# Mutating a minibinder against a bacterial DNA-binding protein

The target, a bacterial DNA-binding protein: MENFLDTSSKNFLYNIIEKILRKMFEQVINEASQGLNERAEYLDIKQLSSMYSMSVPEVEQNFVKDKRMQMIEKRKPGTSKGKRYWPAKEAIKICNDIMNHWD

The starting binder, 90 residues long: MEEKIRRVREKYRELRSLVLRLLGDTPAVREQLARVDAQVERVIESGFAIGDHIRLHQETIKLIRLSPGPEVALEVAEAIPNLNTVVVSS

Predicted structure:
Amino acid sequence: MENFLDTSSKNFLYNIIEKILRKMFEQVINEASQGLNERAEYLDIKQLSSMYSMSVPEVEQNFVKDKRMQMIEKRKPGTSKGKRYWPAKEAIKICNDIMNHWD
Amino acid sequence: MEEKIRRVREKYRELRSLVLRLLGDTPAVREQLARVDAQVERVIESGFAIGDHIRLHQETIKLIRLSPGPEVALEVAEAIPNLNTVVVSS
Repeated sequence: MENFLDTSSKNFLYNIIEKILRKMFEQVINEASQGLNERAEYLDIKQLSSMYSMSVPEVEQNFVKDKRMQMIEKRKPGTSKGKRYWPAKEAIKICNDIMNHWD
Repeated sequence: MEEKIRRVREKYRELRSLVLRLLGDTPAVREQLARVDAQVERVIESGFAIGDHIRLHQETIKLIRLSPGPEVALEVAEAIPNLNTVVVSS
């Protein structure tokens, strides 16, 4: 009585509902995340590790290797091997996007 | 911080009760709720780290596929933003 849809149509509807919820959450978490980090202009790898509850190797594999993160990566002038930093606002947007679409 | 934790636990208990009522107390439902339970505690333990908020949402939306049909799925889906709002706000 309740459902005239076959399995494929039911899965399609559940996927749409999930997509809407992910979209709503993306807006909320992106705004909240910027407020939580408003004091830091740049983030290093230890800060990313703590903010995302990931080990440093996980941050490297999942975030730092992403081309968008590499495009904004900074090092102090005069050192090709210096400590890496990422502009906080941009990095948070990229990292949230990566995690929100994580499969 | 104590008030935020209290509100998060309150909203999660509301969601948990709704899920059990609508989806039933089956092994699949209990297993997914146990994963959500654990993730709520991780959010609190980490001091509301961004990554743990995202993980909580991801575990919570998995409840939707346990619904027997689209009407129940929508009722569960309606409750999820209530928890998210409390988790991400102060």

The site is mostly helical. Target residues Y14, I17, L21, F25 and I29 form a largely hydrophobic stripe, bordered by the charged E18 and R22. Target M51, Y52, S53 and the segment around M99 complete the surface. The binder meets it mainly with helices 3 and 4.

All structures and binding outcomes here are computed rather than measured. Each candidate is made from the running best, initially the starting design.

## Helix 3 and the scaffold behind it

The first candidate, T60N, changes a helix 3 threonine with no stable target contact. If the binder undergoes this mutation, its complex is predicted to form less readily. N60 makes no lasting contact either, but contacts elsewhere disappear, including the hydrogen bond from binder G69 to target Y14. Asparagine may unsettle the helix or its packing.

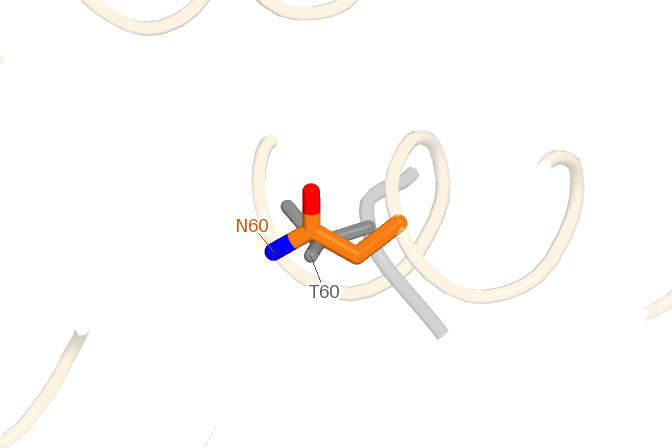
T60N, with no target residue near enough to draw; close-ups show the old side chain in gray, the new in orange and target residues in blue. In every panel, a dashed line is a polar contact in that particular model; the description keeps to bonds found in a majority of the models.

H57F replaces a histidine that lies against target L21 and F25 and hydrogen-bonds to the L21 backbone. Predicted binding, relative to the running best, moves neither up nor down. F57 touches target L21, R22 and F25, so added packing may offset the lost bond. H57 stays.

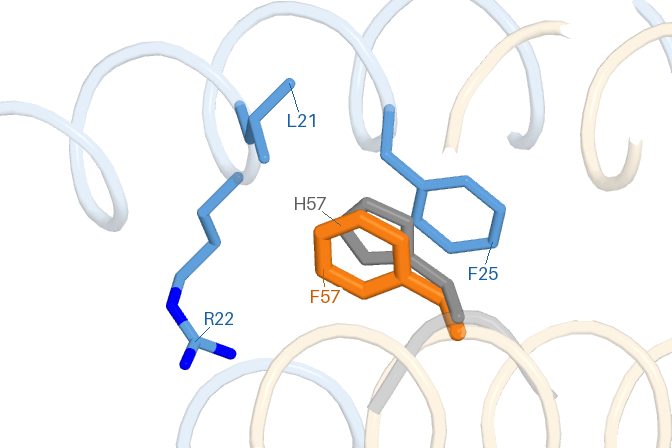
H57F beside target L21, R22 and F25.

I64W enlarges a side chain resting on target I17. Carrying it, the binder is predicted to be weaker than the running best. Tryptophan reaches target Y14, I17 and E18, but binder H57 loses its hydrogen bond and I61 leaves target R22. The bulky ring may displace its neighbors.

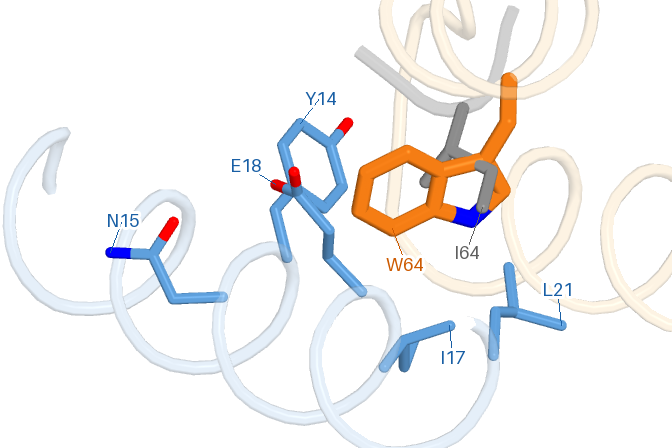
I64W with target Y14, I17 and E18.

L22E puts a charge on helix 1, at a position with no steady hold on the target. The complex is expected to form about as readily as before. Binder E22 also stays out of the interface, which probably explains the tolerance. The mutation is not kept.

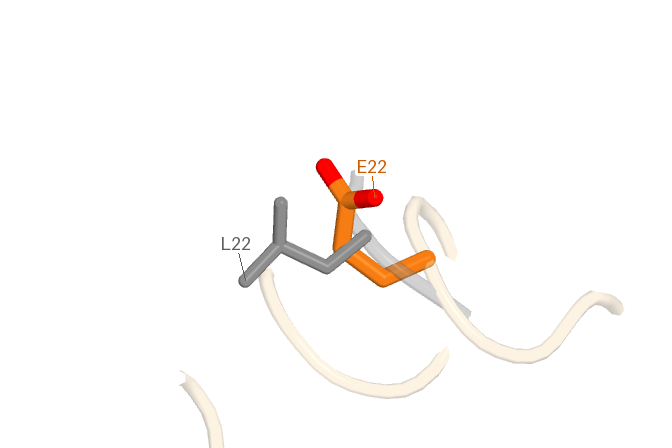
L22E, with no target residue close enough to show.

I54M changes the isoleucine nestled among target F25, N96 and M99. Modelled binding moves downward. Methionine keeps those partners and adds target N100, so the contacts do not explain the loss. A compact, branched side chain may simply fit better than a flexible one.

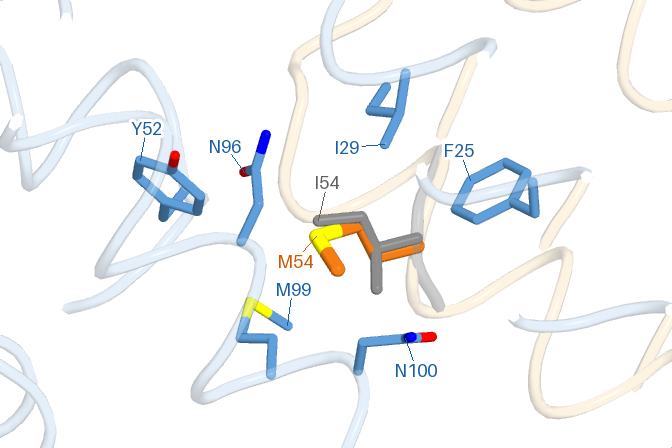
I54M among target F25, N96, M99 and N100.

## The start of helix 3 and the edges of the site

D52L removes an aspartate that hydrogen-bonds to target S53. This candidate is predicted to be a weaker binder than the running best. Leucine rests on that serine without bonding, and binder R55 loses its hydrogen bonds to the backbone of target Y52 and S53. The aspartate may organize this small polar network.

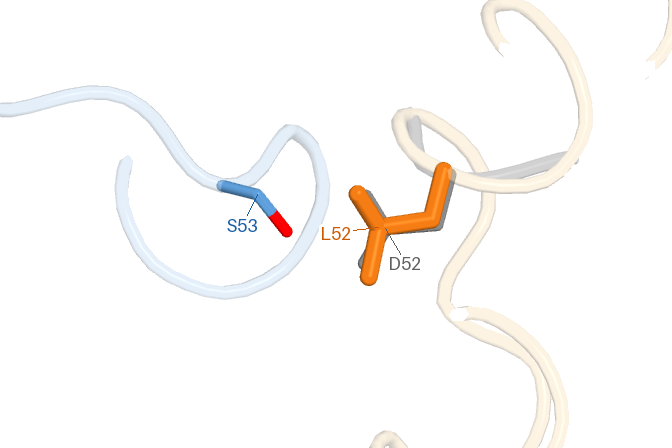
D52L next to target S53.

I50K/H53F/R55L alters three binder residues. I50 touches target S33 and Y52 and shares a backbone hydrogen bond with M51; H53 touches target I29; R55 bonds to target Y52 and S53 and leans on M99. With these mutations, the complex is predicted to form far less readily. The binder shifts, bringing K50 and F53 against target L36, while L55 finds no stable partner and the bonds to target M51 and S53 vanish. This end probably loses its anchoring, though no single mutation can be blamed.

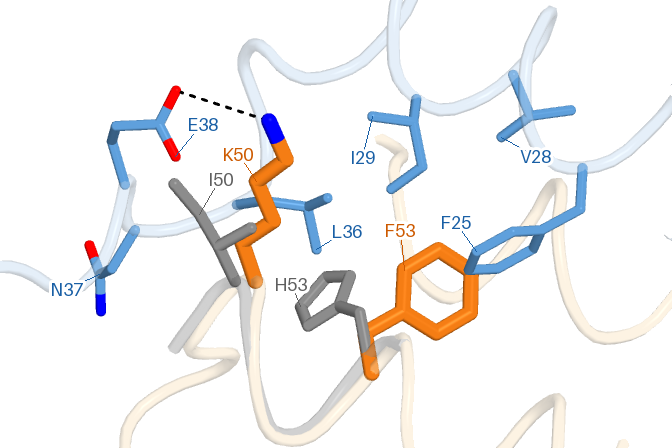
I50K/H53F near target F25, I29, L36 and N37, with the old binder laid onto the new pose.

T26S trims a loop residue that has no regular target contact. Computed binding stays about level. Serine likewise makes no lasting contact, so this conservative change probably matters little to the interface. T26 stays.

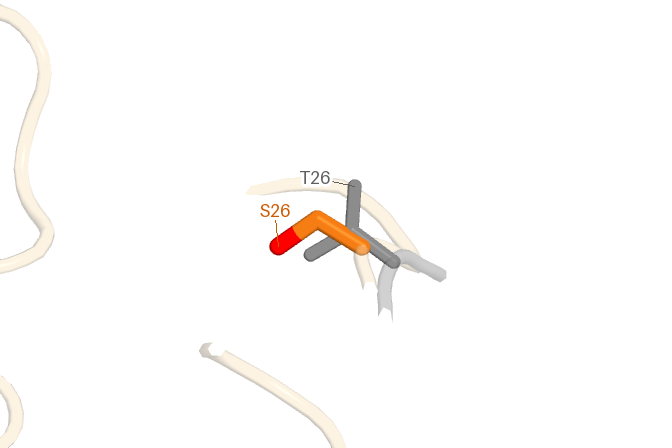
T26S, with no target residue within drawing range.

A73K lengthens a helix 4 alanine that sits against target Y14. Carrying it, the binder is predicted to be far weaker. The complex cannot be modelled reliably, leaving the new contacts unknown. A long, charged side chain plausibly cannot fit where a methyl group meets the tyrosine ring.

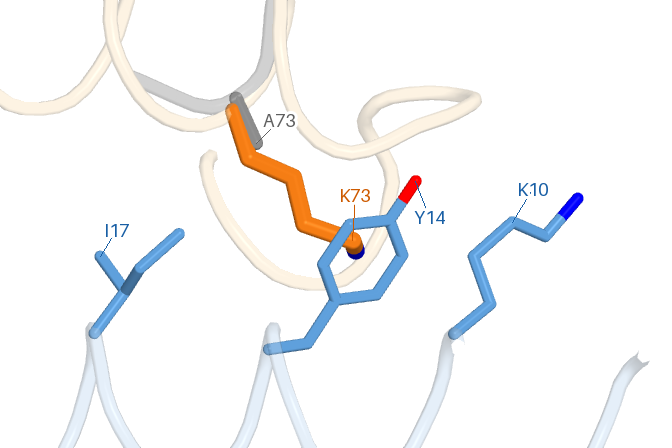
A73K laid onto the earlier design's pose, with target K10, Y14 and I17.

D52A shortens the aspartate that bonds to target S53. The complex is expected to form less readily. Alanine only grazes the serine. Since both a small and a larger nonpolar replacement fall short, the aspartate's polar group is probably what counts.

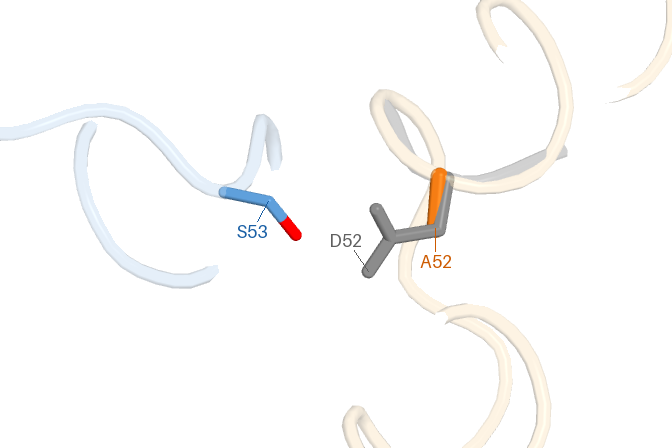
D52A next to target S53.

## The target's C-terminus and hydrophobic stripe

Q58K replaces a glutamine that hydrogen-bonds to the backbone of target M99. Predicted binding moves upward, and this candidate becomes the running best. Lysine bonds to the backbone of target M99, N100 and W102 and lies against N100. Its positive charge likely suits the exposed oxygens where the target's last helix and its chain end.

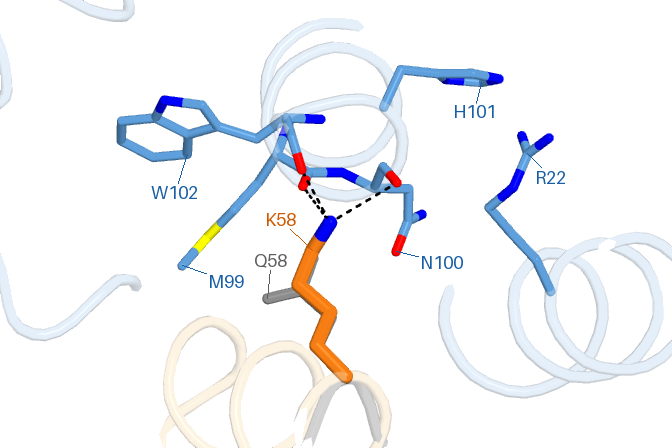
Q58K with target M99, N100, H101 and W102.

S46A/R55Q/H57M changes a serine that brushes target S53, the arginine bonded to target Y52 and S53, and the histidine on target L21 and F25. The binder is predicted to be far weaker than the running best. A46 remains marginal, Q55 has no stable contact, and M57 settles on target F25 and I29. Losing the arginine's bonds is a plausible cause, but no candidate changes R55 alone.

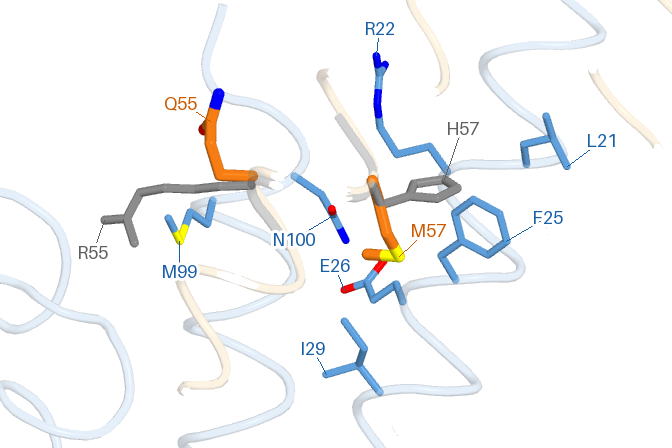
R55Q/H57M with target L21, F25, I29 and M99.

G51E/R65F/A77L spans the site. Binder G51 shares a backbone hydrogen bond with target M51; R65 touches target Y14, bonds to N15 and forms a salt bridge with E18; A77 touches target L21. The complex is predicted to form far less readily, and no trustworthy pose emerges. Crowding at the two small positions and loss of the salt bridge could each contribute.

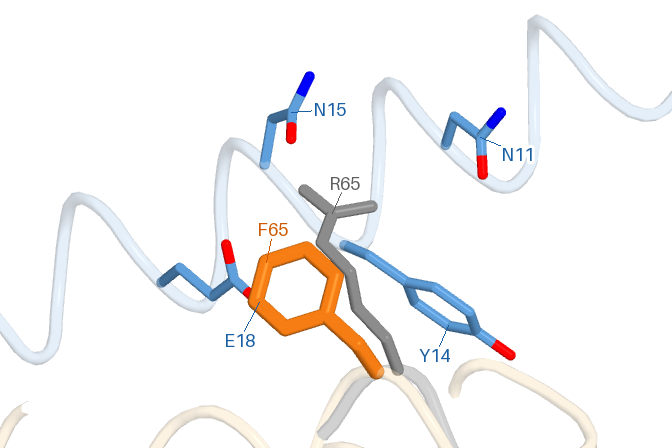
R65F laid onto the earlier design's pose, with target Y14, N15 and E18.

P81R replaces a helix 4 proline lying on target L21 and M24. Modelled binding moves upward, and the mutation joins Q58K in the running best. Arginine retains only M24, while binder I80 picks up target L21 and binder H57 loses its hydrogen bond. These contacts do not clearly explain the gain; removing proline may allow a more regular helix.

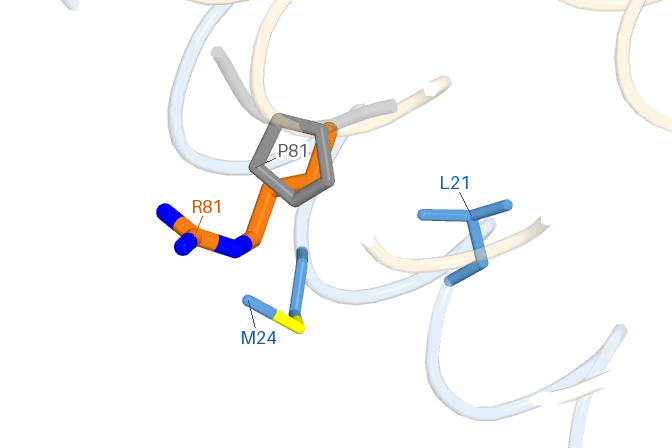
P81R beside target L21 and M24.

R65E reverses the charge of the arginine paired with target N15 and E18. Carrying it, the binder is expected to be weaker than the running best. The hydrogen bond and salt bridge disappear, and the new glutamate lies close to target E18, where the two negative charges probably repel.

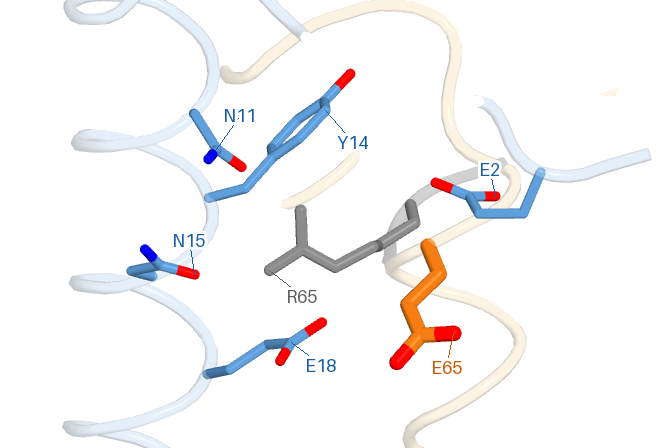
R65E with target Y14, N15 and E18.

H53M/H57F/P70I changes the binder residues touching target I29, the L21 and F25 pair, and L13, respectively. The complex is predicted to form more readily, and all three mutations enter the running best. M53 keeps target I29, F57 adds target R22, and I70 spreads across target L13, Y14 and I17. Broader nonpolar coverage of the stripe is a likely reason. H57F alone makes little difference in the starting design, but the contributions here cannot be separated.

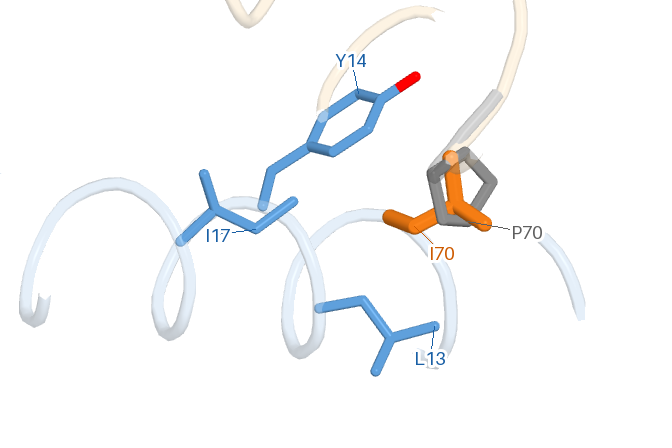
P70I against target L13, Y14 and I17.

I54V/I61K/A77Q alters three nonpolar positions. Binder I54 now touches target F25, I29, N96, M99 and N100, while I61 meets target R22 and A77 meets target L21. Predicted binding moves sharply downward. Valine keeps only F25 and M99; lysine touches target E18 but sits near the like-charged R22; glutamine presses on target I17 and L21, bonding to the I17 backbone. Lost packing, repulsion and a polar group on the stripe may all play a part.

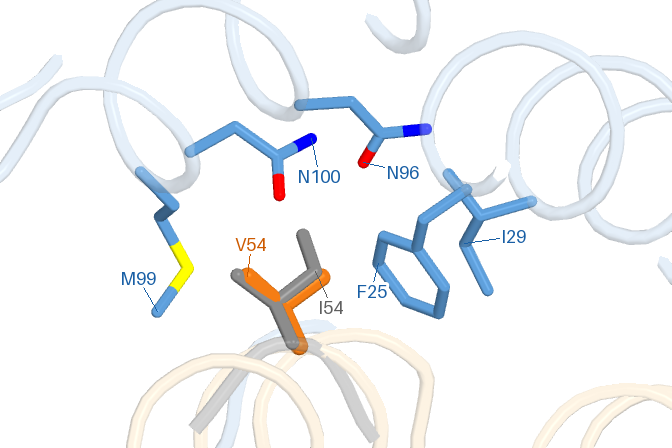
I54V among target F25, I29, N96, M99 and N100.

## The whole interface

The best design carries H53M/H57F/Q58K/P70I/P81R. It is predicted to bind far better than the starting design, and its interface is modelled with confidence.

Its sequence: MEEKIRRVREKYRELRSLVLRLLGDTPAVREQLARVDAQVERVIESGFAIGDMIRLFKETIKLIRLSPGIEVALEVAEAIRNLNTVVVSS

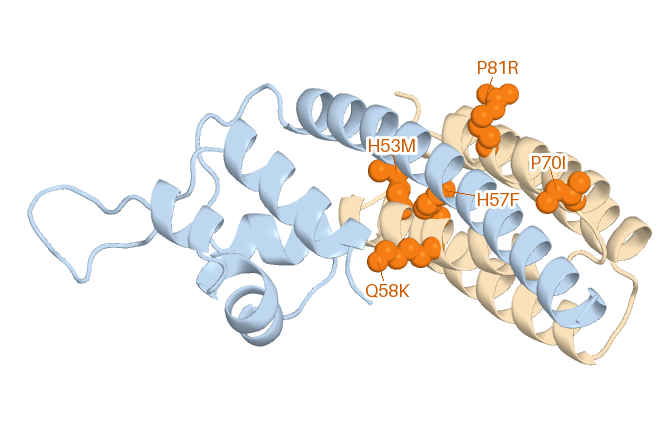
The final complex, with the target in pale blue, the binder in pale orange and side chains that differ from the start as orange spheres.

The predictions favor close-fitting nonpolar side chains along the target's stripe: binder I70 and a small A73 at target Y14, I64 at target I17, F57 at target L21 and F25, and M53 at target I29. Binder I54 spans the space between target F25 and M99. Support for M53, F57 and I70 comes only as a group.

Around the stripe, the predictions favor matched polar groups: binder D52 and probably R55 at target S53, K58 at the target's C-terminal backbone, and R65 opposite target E18. At binder position 81, they prefer arginine to proline. They disfavor asparagine at binder position 60, a nonpolar residue at 52, methionine at 54, a bulky ring at 64, a negative charge at 65 and, especially, a long, charged side chain at 73.